# Shaping a nanobody against a Spiroplasma DUF3781 protein

The target is a DUF3781 domain-containing protein from an unclassified Spiroplasma, possibly just one domain of it: MSFYQKNEYNLSTHSYYRIKQRLNLNVSDLELRGKVNEIISRSTYSWETKKDLYIQSNINEIYFVIDKASKLIVTATKISYSKQLEILENEK

The starting binder is a nanobody (VHH): QVQLVESGGGLVQAGDSLRLACAASGITLSSYAMGWFRQAPGKEREYIARINYDGSKAYYADSVKGRYTISRDNAKNTAYLQMNSLKPEDTANYYCAADYVRFGSDDADDYDYWGQGTQVTVSS

A model of the two together, with the target as the first chain:
Amino acid sequence: MSFYQKNEYNLSTHSYYRIKQRLNLNVSDLELRGKVNEIISRSTYSWETKKDLYIQSNINEIYFVIDKASKLIVTATKISYSKQLEILENEK
Amino acid sequence: QVQLVESGGGLVQAGDSLRLACAASGITLSSYAMGWFRQAPGKEREYIARINYDGSKAYYADSVKGRYTISRDNAKNTAYLQMNSLKPEDTANYYCAADYVRFGSDDADDYDYWGQGTQVTVSS
Repeated sequence: MSFYQKNEYNLSTHSYYRIKQRLNLNVSDLELRGKVNEIISRSTYSWETKKDLYIQSNINEIYFVIDKASKLIVTATKISYSKQLEILENEK
Repeated sequence: QVQLVESGGGLVQAGDSLRLACAASGITLSSYAMGWFRQAPGKEREYIARINYDGSKAYYADSVKGRYTISRDNAKNTAYLQMNSLKPEDTANYYCAADYVRFGSDDADDYDYWGQGTQVTVSS
């Protein structure tokens, strides 16, 4: 269990919409934050840049993208391995 | 209230240049990657270029590489697309977009905010 999996994250309004759109979680709006944090706690893969944390959801190849300073999930999106390498190479 | 407004489109001849601008309000662009996309009638929206949040890296679709340059001026909260050596095939409605992921994407579905578009028409 990584250090980041013990944190509890809030959802921005945008990430709330993206998570419902892309992960197809069959839970109520009230339960969504709790379910997302459960998925994060079970995640098997994550990586980071200076400002952002990327946690694999293991659903539809989607990553939760988290602003490290605010602990806020800002979006949920597919990130291929090649895109991951581009992000890591360009972030300092 | 977030707004992206494209400008600089128009009717030009093949070989001409145009510079598009994308002015933002309601967000601070220095926190966002920016992308340019285009859509010709009857076609799907096509990725053109993207630039990361601080402007240090830019990426281009093969169809425009070498002819187009994406840039940004974060102090003016504006992104730009310089288009050189224009061809009739470049005729389309051009859109700018902003992405919370600071390095952007070539997938239109990843972008959070969109402009209304500016038309570029290139005649022979």

Residues are numbered sequentially along each chain, not by an antibody scheme. Nothing here is measured: all structures and binding effects are computed predictions.

The target site combines helical residues (H14, R18, R22, K83, E86, I87, N90, E91), strand residues (including D52, Y54, V65, D67, V74, T75 and T77) and the loop residues K51 and I79.

The starting nanobody meets it through the CDR2 and CDR3 loops. In CDR2, R50 forms a salt bridge with target E86, while K57 and Y59 contact N90. In CDR3, R102 pairs with target D52 and D67, F103 lies against I87, N90 and E91, and residues 109 to 112 engage H14, R18 and R22. Every change below is to the binder, and each design is built from and compared with the best design so far.

## Design 1: D54->S + D112->E

With D54->S and D112->E, predicted binding is much stronger. CDR2 position 54 makes no lasting target contact with either residue. In CDR3, the longer E112 keeps the salt bridge to target R18 but gives up contact with H14. Binder F103 now reaches target E86, while R50 loses its bridge to it. These contacts do not explain so large a gain. Both changes are carried forward.

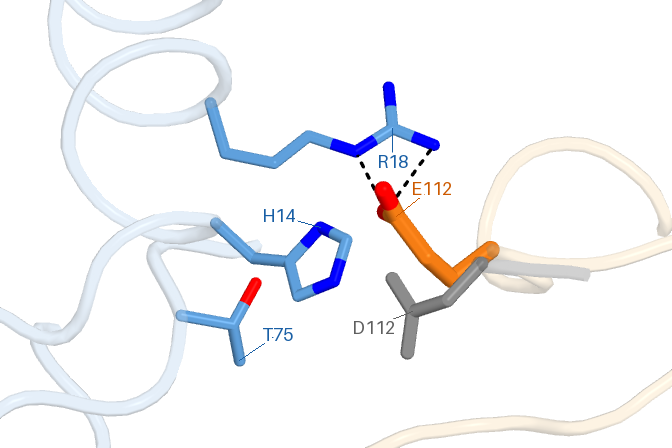
D112->E beside target H14, R18 and T75, with the old side chain gray, the new one orange and target residues blue. Only one of the repeated predictions is pictured each time, with dashes for its possible hydrogen bonds; the text goes by what most predictions agree on, which may be fewer bonds.

## Design 2: N52->R + Y53->Q + K57->R + G104->Y

Combining N52->R, Y53->Q, K57->R and G104->Y puts the design far behind in the prediction, with no reliable binding arrangement. Beforehand, binder N52 hydrogen-bonds to target E91, Y53 rests against K51, and K57 and G104 graze N90 and K83, respectively. Larger side chains may crowd the interface, but no single change can be blamed.

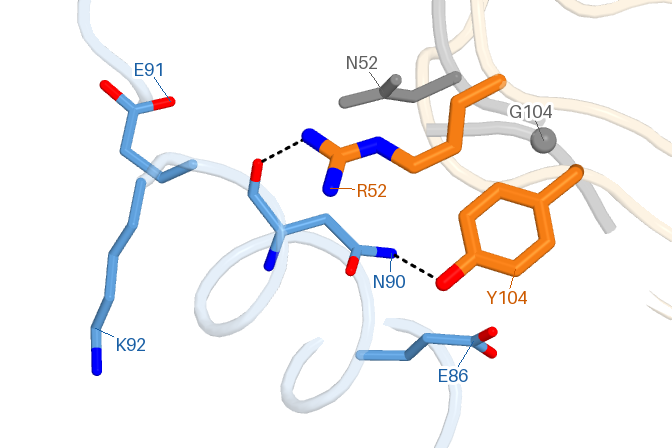
G104->Y and N52->R with target E86, N90, E91 and K92.

## Design 3: V101->A + G104->A

The predicted effect of V101->A with G104->A, both in CDR3, is strongly negative. V101 lightly touches target Y54, V65, T77 and I87, and G104 brushes K83. Neither alanine maintains a contact. Shortening the valine may leave a nonpolar gap, or replacing the flexible glycine may strain the loop.

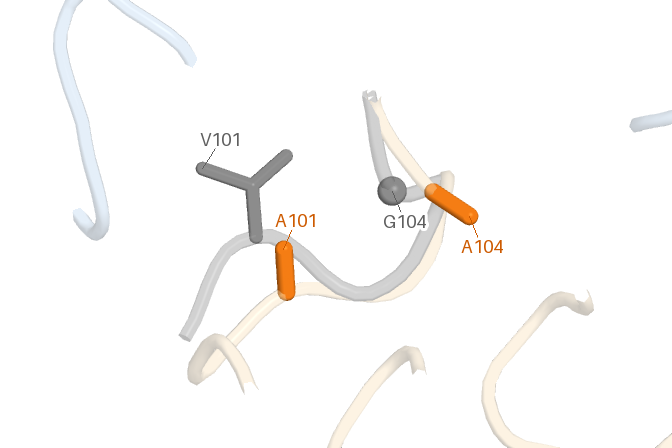
V101->A and G104->A, with the old binder laid onto the new pose and no target residue near enough to draw.

## Design 4: F103->G

F103->G weakens predicted binding. The phenylalanine ring covers target E86, I87, N90 and E91, whereas glycine only skims E91. Binder R50 and Y59 pick up contacts with E86, but these apparently cannot make up for leaving the helix uncovered.

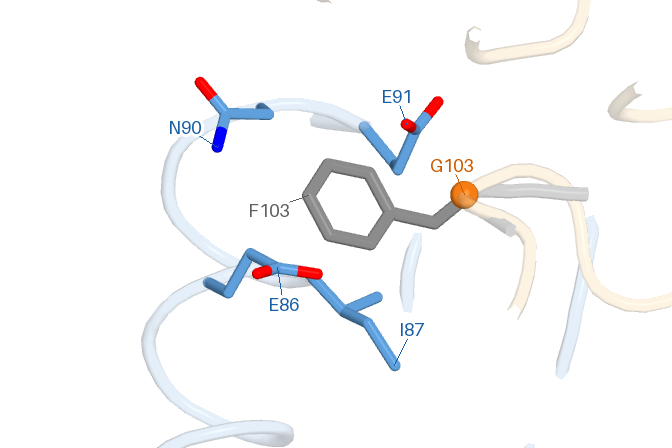
F103->G against target E86, I87, N90 and E91.

## Design 5: Y100->W

Y100->W comes out behind in the prediction. In CDR3, the tyrosine fits against target H14, V74 and T75, but tryptophan retains only V74. The larger ring system touches less of the target, which suggests that its shape suits this patch poorly.

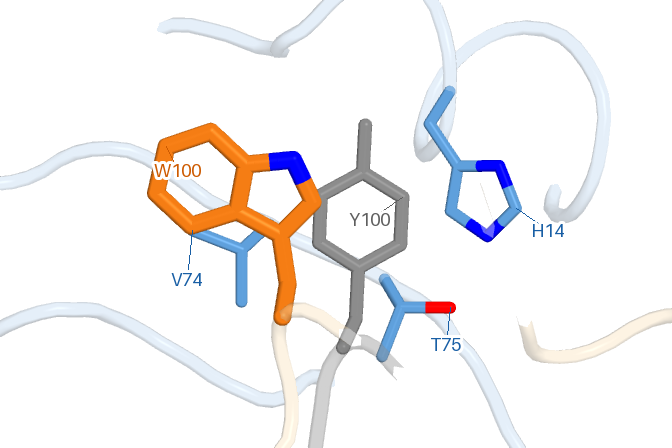
Y100->W beside target H14, V74 and T75.

## Design 6: N52->Y + V101->L + R102->Q + Y113->H

Predicted binding is much weaker with N52->Y, V101->L, R102->Q and Y113->H. Binder Y52 trades a hydrogen bond to target E91 for contact with N90, L101 settles against V65, T75 and T77, and H113 loses a faint contact with H14. Neutral Q102 still touches target K51 but cannot form the arginine's salt bridges to D52 and D67. That lost charge pairing is a plausible cause, though it is not isolated.

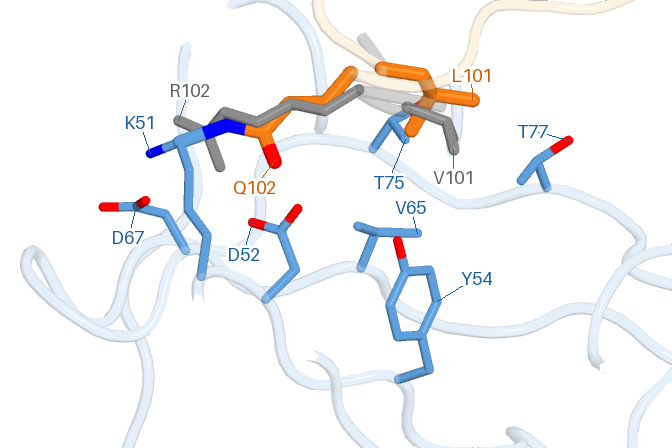
V101->L and R102->Q among target K51, D52, Y54, V65, D67, T75 and T77.

## Design 7: Y53->V

Y53->V alone has a large negative predicted effect. The CDR2 tyrosine leans against target K51, and with valine the binder has no dependable placement. An aromatic ring can lie along a lysine's carbon chain or support neighbouring loops, and a short, branched side chain may do neither.

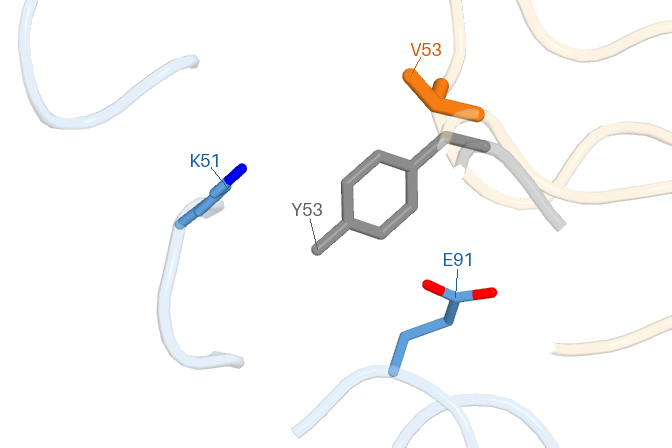
Y53->V near target K51 and E91.

## Design 8: F103->D

F103->D falls far behind in the prediction. Aspartate touches target I87 and hydrogen-bonds to N90, but loses the ring's contacts with E86 and E91. Binder N52 also loses its bond to E91. Placing a negative charge near those glutamates probably adds repulsion to the loss of nonpolar surface.

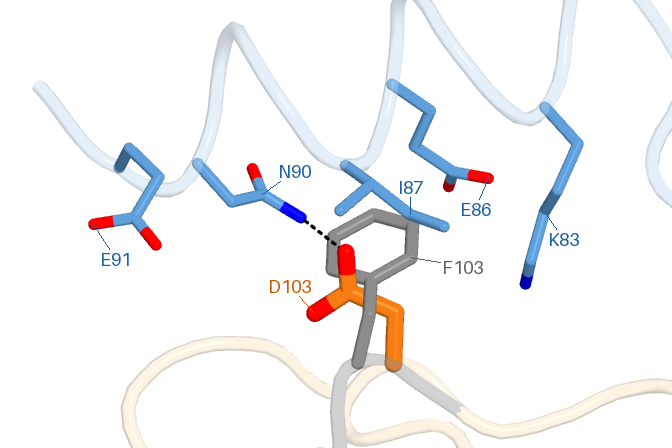
F103->D with target K83, E86, I87, N90 and E91.

## Design 9: Y53->N + Y100->K

For Y53->N with Y100->K, predicted binding is much weaker, and the model finds no convincing complex. The changes remove the ring lying on target K51 and the ring covering H14, V74 and T75. Either loss could be responsible, since both positions have already proved sensitive.

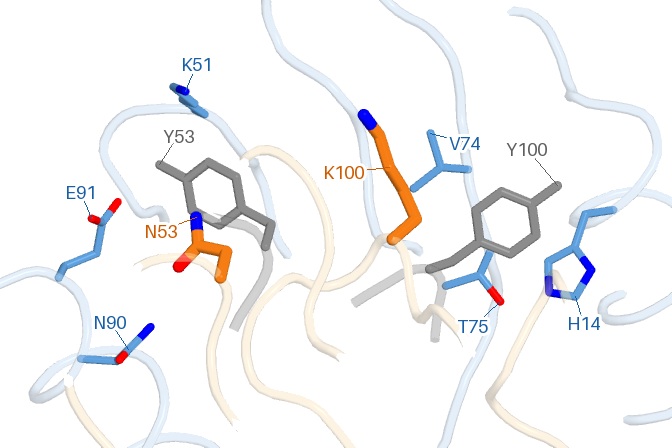
Y100->K and Y53->N with target H14, K51, V74, T75, N90 and E91.

## Design 10: F103->Y

F103->Y comes out ahead in the prediction. The ring stays against target I87, N90 and E91, leaves E86, reaches T49 and gains a hydrogen bond to E91. Binder N52 switches its hydrogen bond from E91 to N90, and R50 regains its bridge to E86. Tyrosine seems to suit this partly polar surface by adding a hydroxyl without giving up bulk. The change is kept.

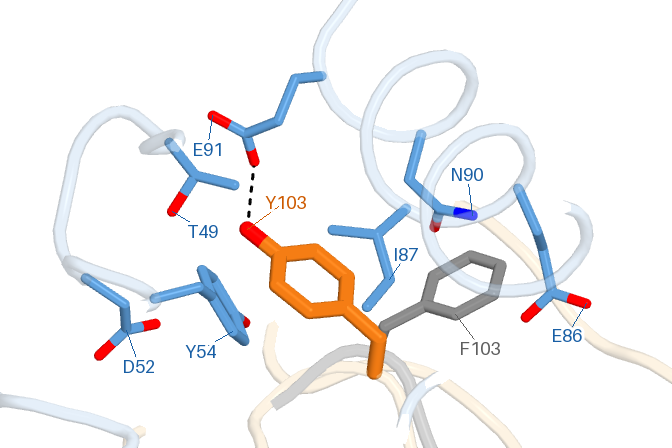
F103->Y amid target T49, D52, Y54, E86, I87, N90 and E91.

## Design 11: S31->R + D106->E + E112->D

The predicted effect of S31->R, D106->E and E112->D is positive. Where serine had no stable contact, R31 brings CDR1 into salt bridges with target D52 and D67. CDR3 position 106 remains unengaged. In the model of the preceding best design, E112 contacts target H14 but not R18; restoring aspartate engages both, and the backbone of binder Y111 also bonds to R18.

Improved charge pairing plausibly explains the gain, though the shares are unknown. All three changes go forward.

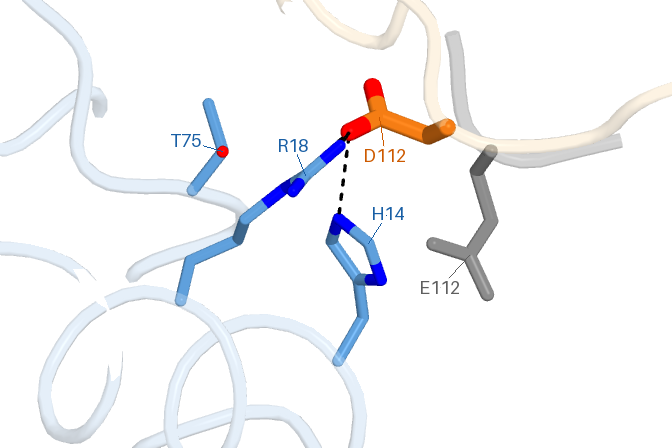
E112->D beside target H14, R18 and T75.

## Design 12: Y32->V + N52->S + D99->H + A108->E

Together, Y32->V, N52->S, D99->H and A108->E strengthen predicted binding. Positions 32 (CDR1) and 108 (CDR3) hold no persistent target contact before or after, and S52 gives up the hydrogen bond to target N90. In CDR3, H99 forms a hydrogen bond to target K83 that aspartate did not make. Binder V101, D112 and Y113 gain contacts with I87, T75 and H14, respectively, hinting at a better-seated loop.

Binder Y53 loosens its hold on K51, so that contact alone may not explain its earlier sensitivity. The whole set is retained.

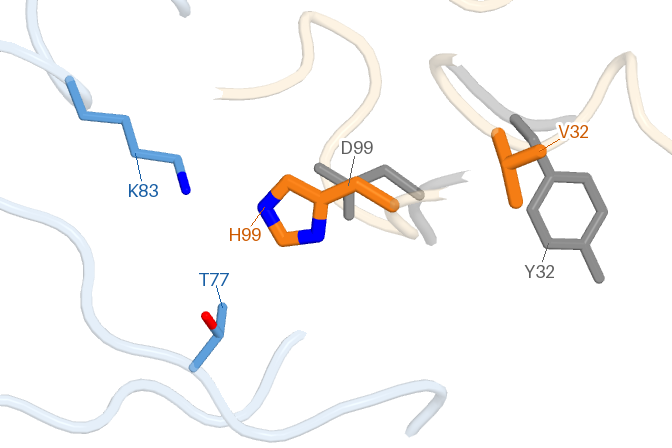
D99->H and Y32->V with target T77 and K83.

## Design 13: R50->Y + Y53->E + Y100->L

R50->Y, Y53->E and Y100->L leave the design far behind in the prediction. Y50 forfeits the salt bridge to target E86, E53 gains one to K51, and L100 preserves the contacts with H14, V74 and T75. Binder Y103 also comes away from E91. The new charge pair does not rescue the combination, perhaps because R50 or the ring at 53 contributes more.

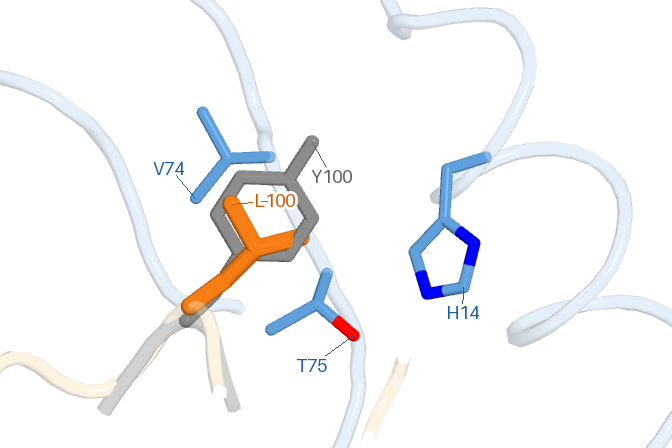
Y100->L against target H14, V74 and T75.

## Design 14: Y103->V

With Y103->V, predicted binding is essentially unchanged. Valine loses the hydrogen bond to target E91 and the contact with N90, yet sits against E86, I87 and E91. Binder R102 gains contact with E91, while K57 and Y59 release N90. A compact nonpolar side chain can apparently serve here, so neither ring nor hydroxyl is indispensable. Tyrosine stays.

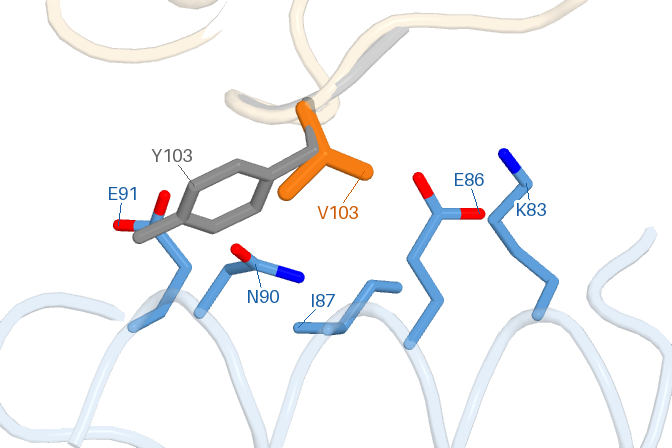
Y103->V with target K83, E86, I87, N90 and E91.

## Design 15: Y59->S + V101->I

Y59->S with V101->I has a negative predicted effect. In CDR2, serine lacks the tyrosine's hydrogen bond to target N90, although binder K57 forms one instead. I101 adds target I79 to the valine's contacts with K83 and I87, but binder Y103 loses I87 and E91. The extra bulk may displace Y103, or the loss of Y59 may loosen the grip on this helix.

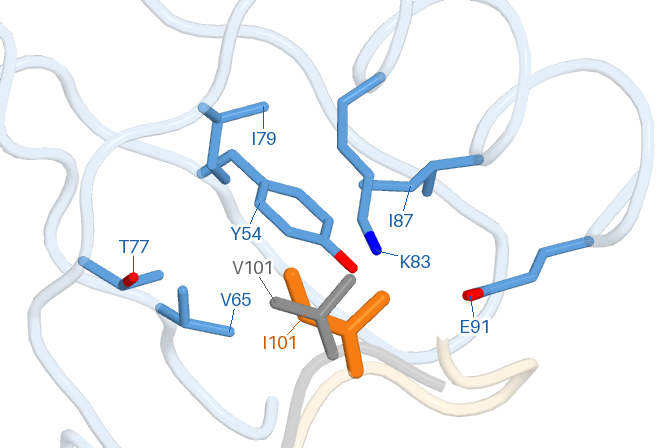
V101->I among target Y54, V65, T77, I79, K83, I87 and E91.

## Design 16: K57->R

K57->R comes out about level in the prediction. Arginine keeps the lysine's contact with target N90 and adds a hydrogen bond. Such a bond may do little more than replace one to water. Lysine is retained.

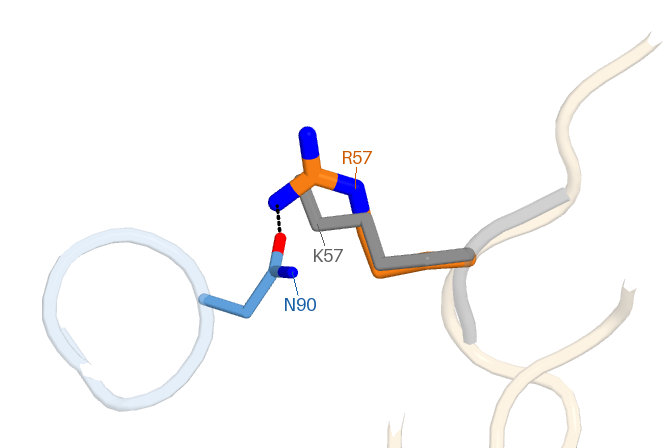
K57->R beside target N90.

## Design 17: V101->A + G104->K + D110->Y

Predicted binding drops sharply with V101->A, G104->K and D110->Y, and no trustworthy pose emerges. All three original CDR3 residues meet target K83: V101 rests against it and I87, G104 grazes it, and D110 forms a salt bridge. Removing an acid and adding a lysine near K83 probably creates repulsion, while alanine supplies less nonpolar surface.

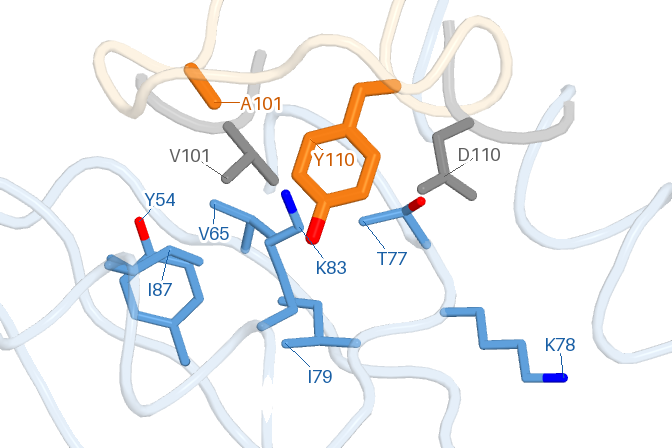
D110->Y and V101->A with target Y54, V65, T77, K78, I79, K83 and I87.

## Design 18: Y103->G

The predicted effect of Y103->G is strongly negative. Glycine loses the tyrosine's hold on target I87 and E91 and only brushes K83 and N90. Binder Y59 loses its bond to N90, and R102 no longer nestles against K51 and D52. A new salt bridge from binder K57 to target E89 does not compensate. The side chain at 103 appears to steady its neighbours as well as cover the helix.

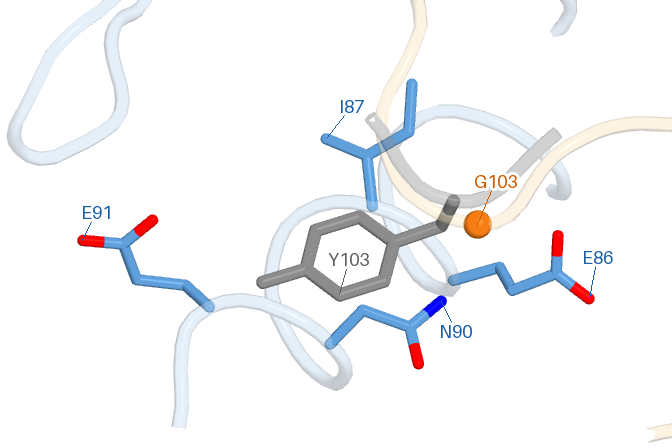
Y103->G against target E86, I87, N90 and E91.

## The final design

Design 12 is the best overall, with a confidently modelled interface and much stronger predicted binding than the start. It carries S31->R + Y32->V + N52->S + D54->S + D99->H + F103->Y + D106->E + A108->E, with position 112 back at aspartate.

Its sequence is: QVQLVESGGGLVQAGDSLRLACAASGITLSRVAMGWFRQAPGKEREYIARISYSGSKAYYADSVKGRYTISRDNAKNTAYLQMNSLKPEDTANYYCAAHYVRYGSEDEDDYDYWGQGTQVTVSS

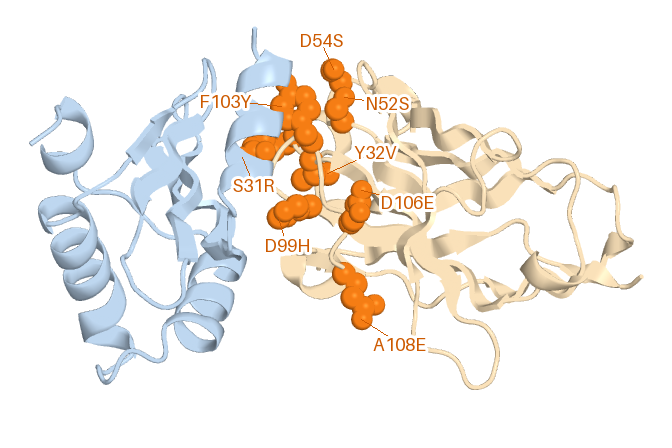
The whole final complex, with the target pale blue, the binder pale orange and side chains that differ from the start as orange spheres.

## What this target wants from a binder

The predictions favor a CDR3 with fitted nonpolar side chains at its centre. Binder position 103 needs to cover the target helix around I87 and E91. Tyrosine improves on phenylalanine and valine does about as well as tyrosine, whereas glycine and aspartate should be avoided. Y100 suits target H14, V74 and T75 better than tryptophan does. V101, beside target K83 and I87, and G104 are best kept, although their replacements appear only in combinations.

Around this centre, the predictions favor complementary charges. Binder R31 and R102 meet target D52 and D67, R50 meets E86, D110 meets K83, and an acid at 112 meets R18. Hydrogen bonds from binder H99 to target K83, from Y59 to N90, and from the CDR3 backbone to R18 and R22 complete the interface. Most of these roles are inferred from contacts and grouped changes.

In CDR2, the predictions favor keeping Y53 despite its faint final contact, since every design replacing it falls far behind. Position 57 accepts lysine or arginine. An added hydrogen bond or salt bridge is not enough by itself, and the predictions do not reward one that comes at the expense of the side chains seating the loops.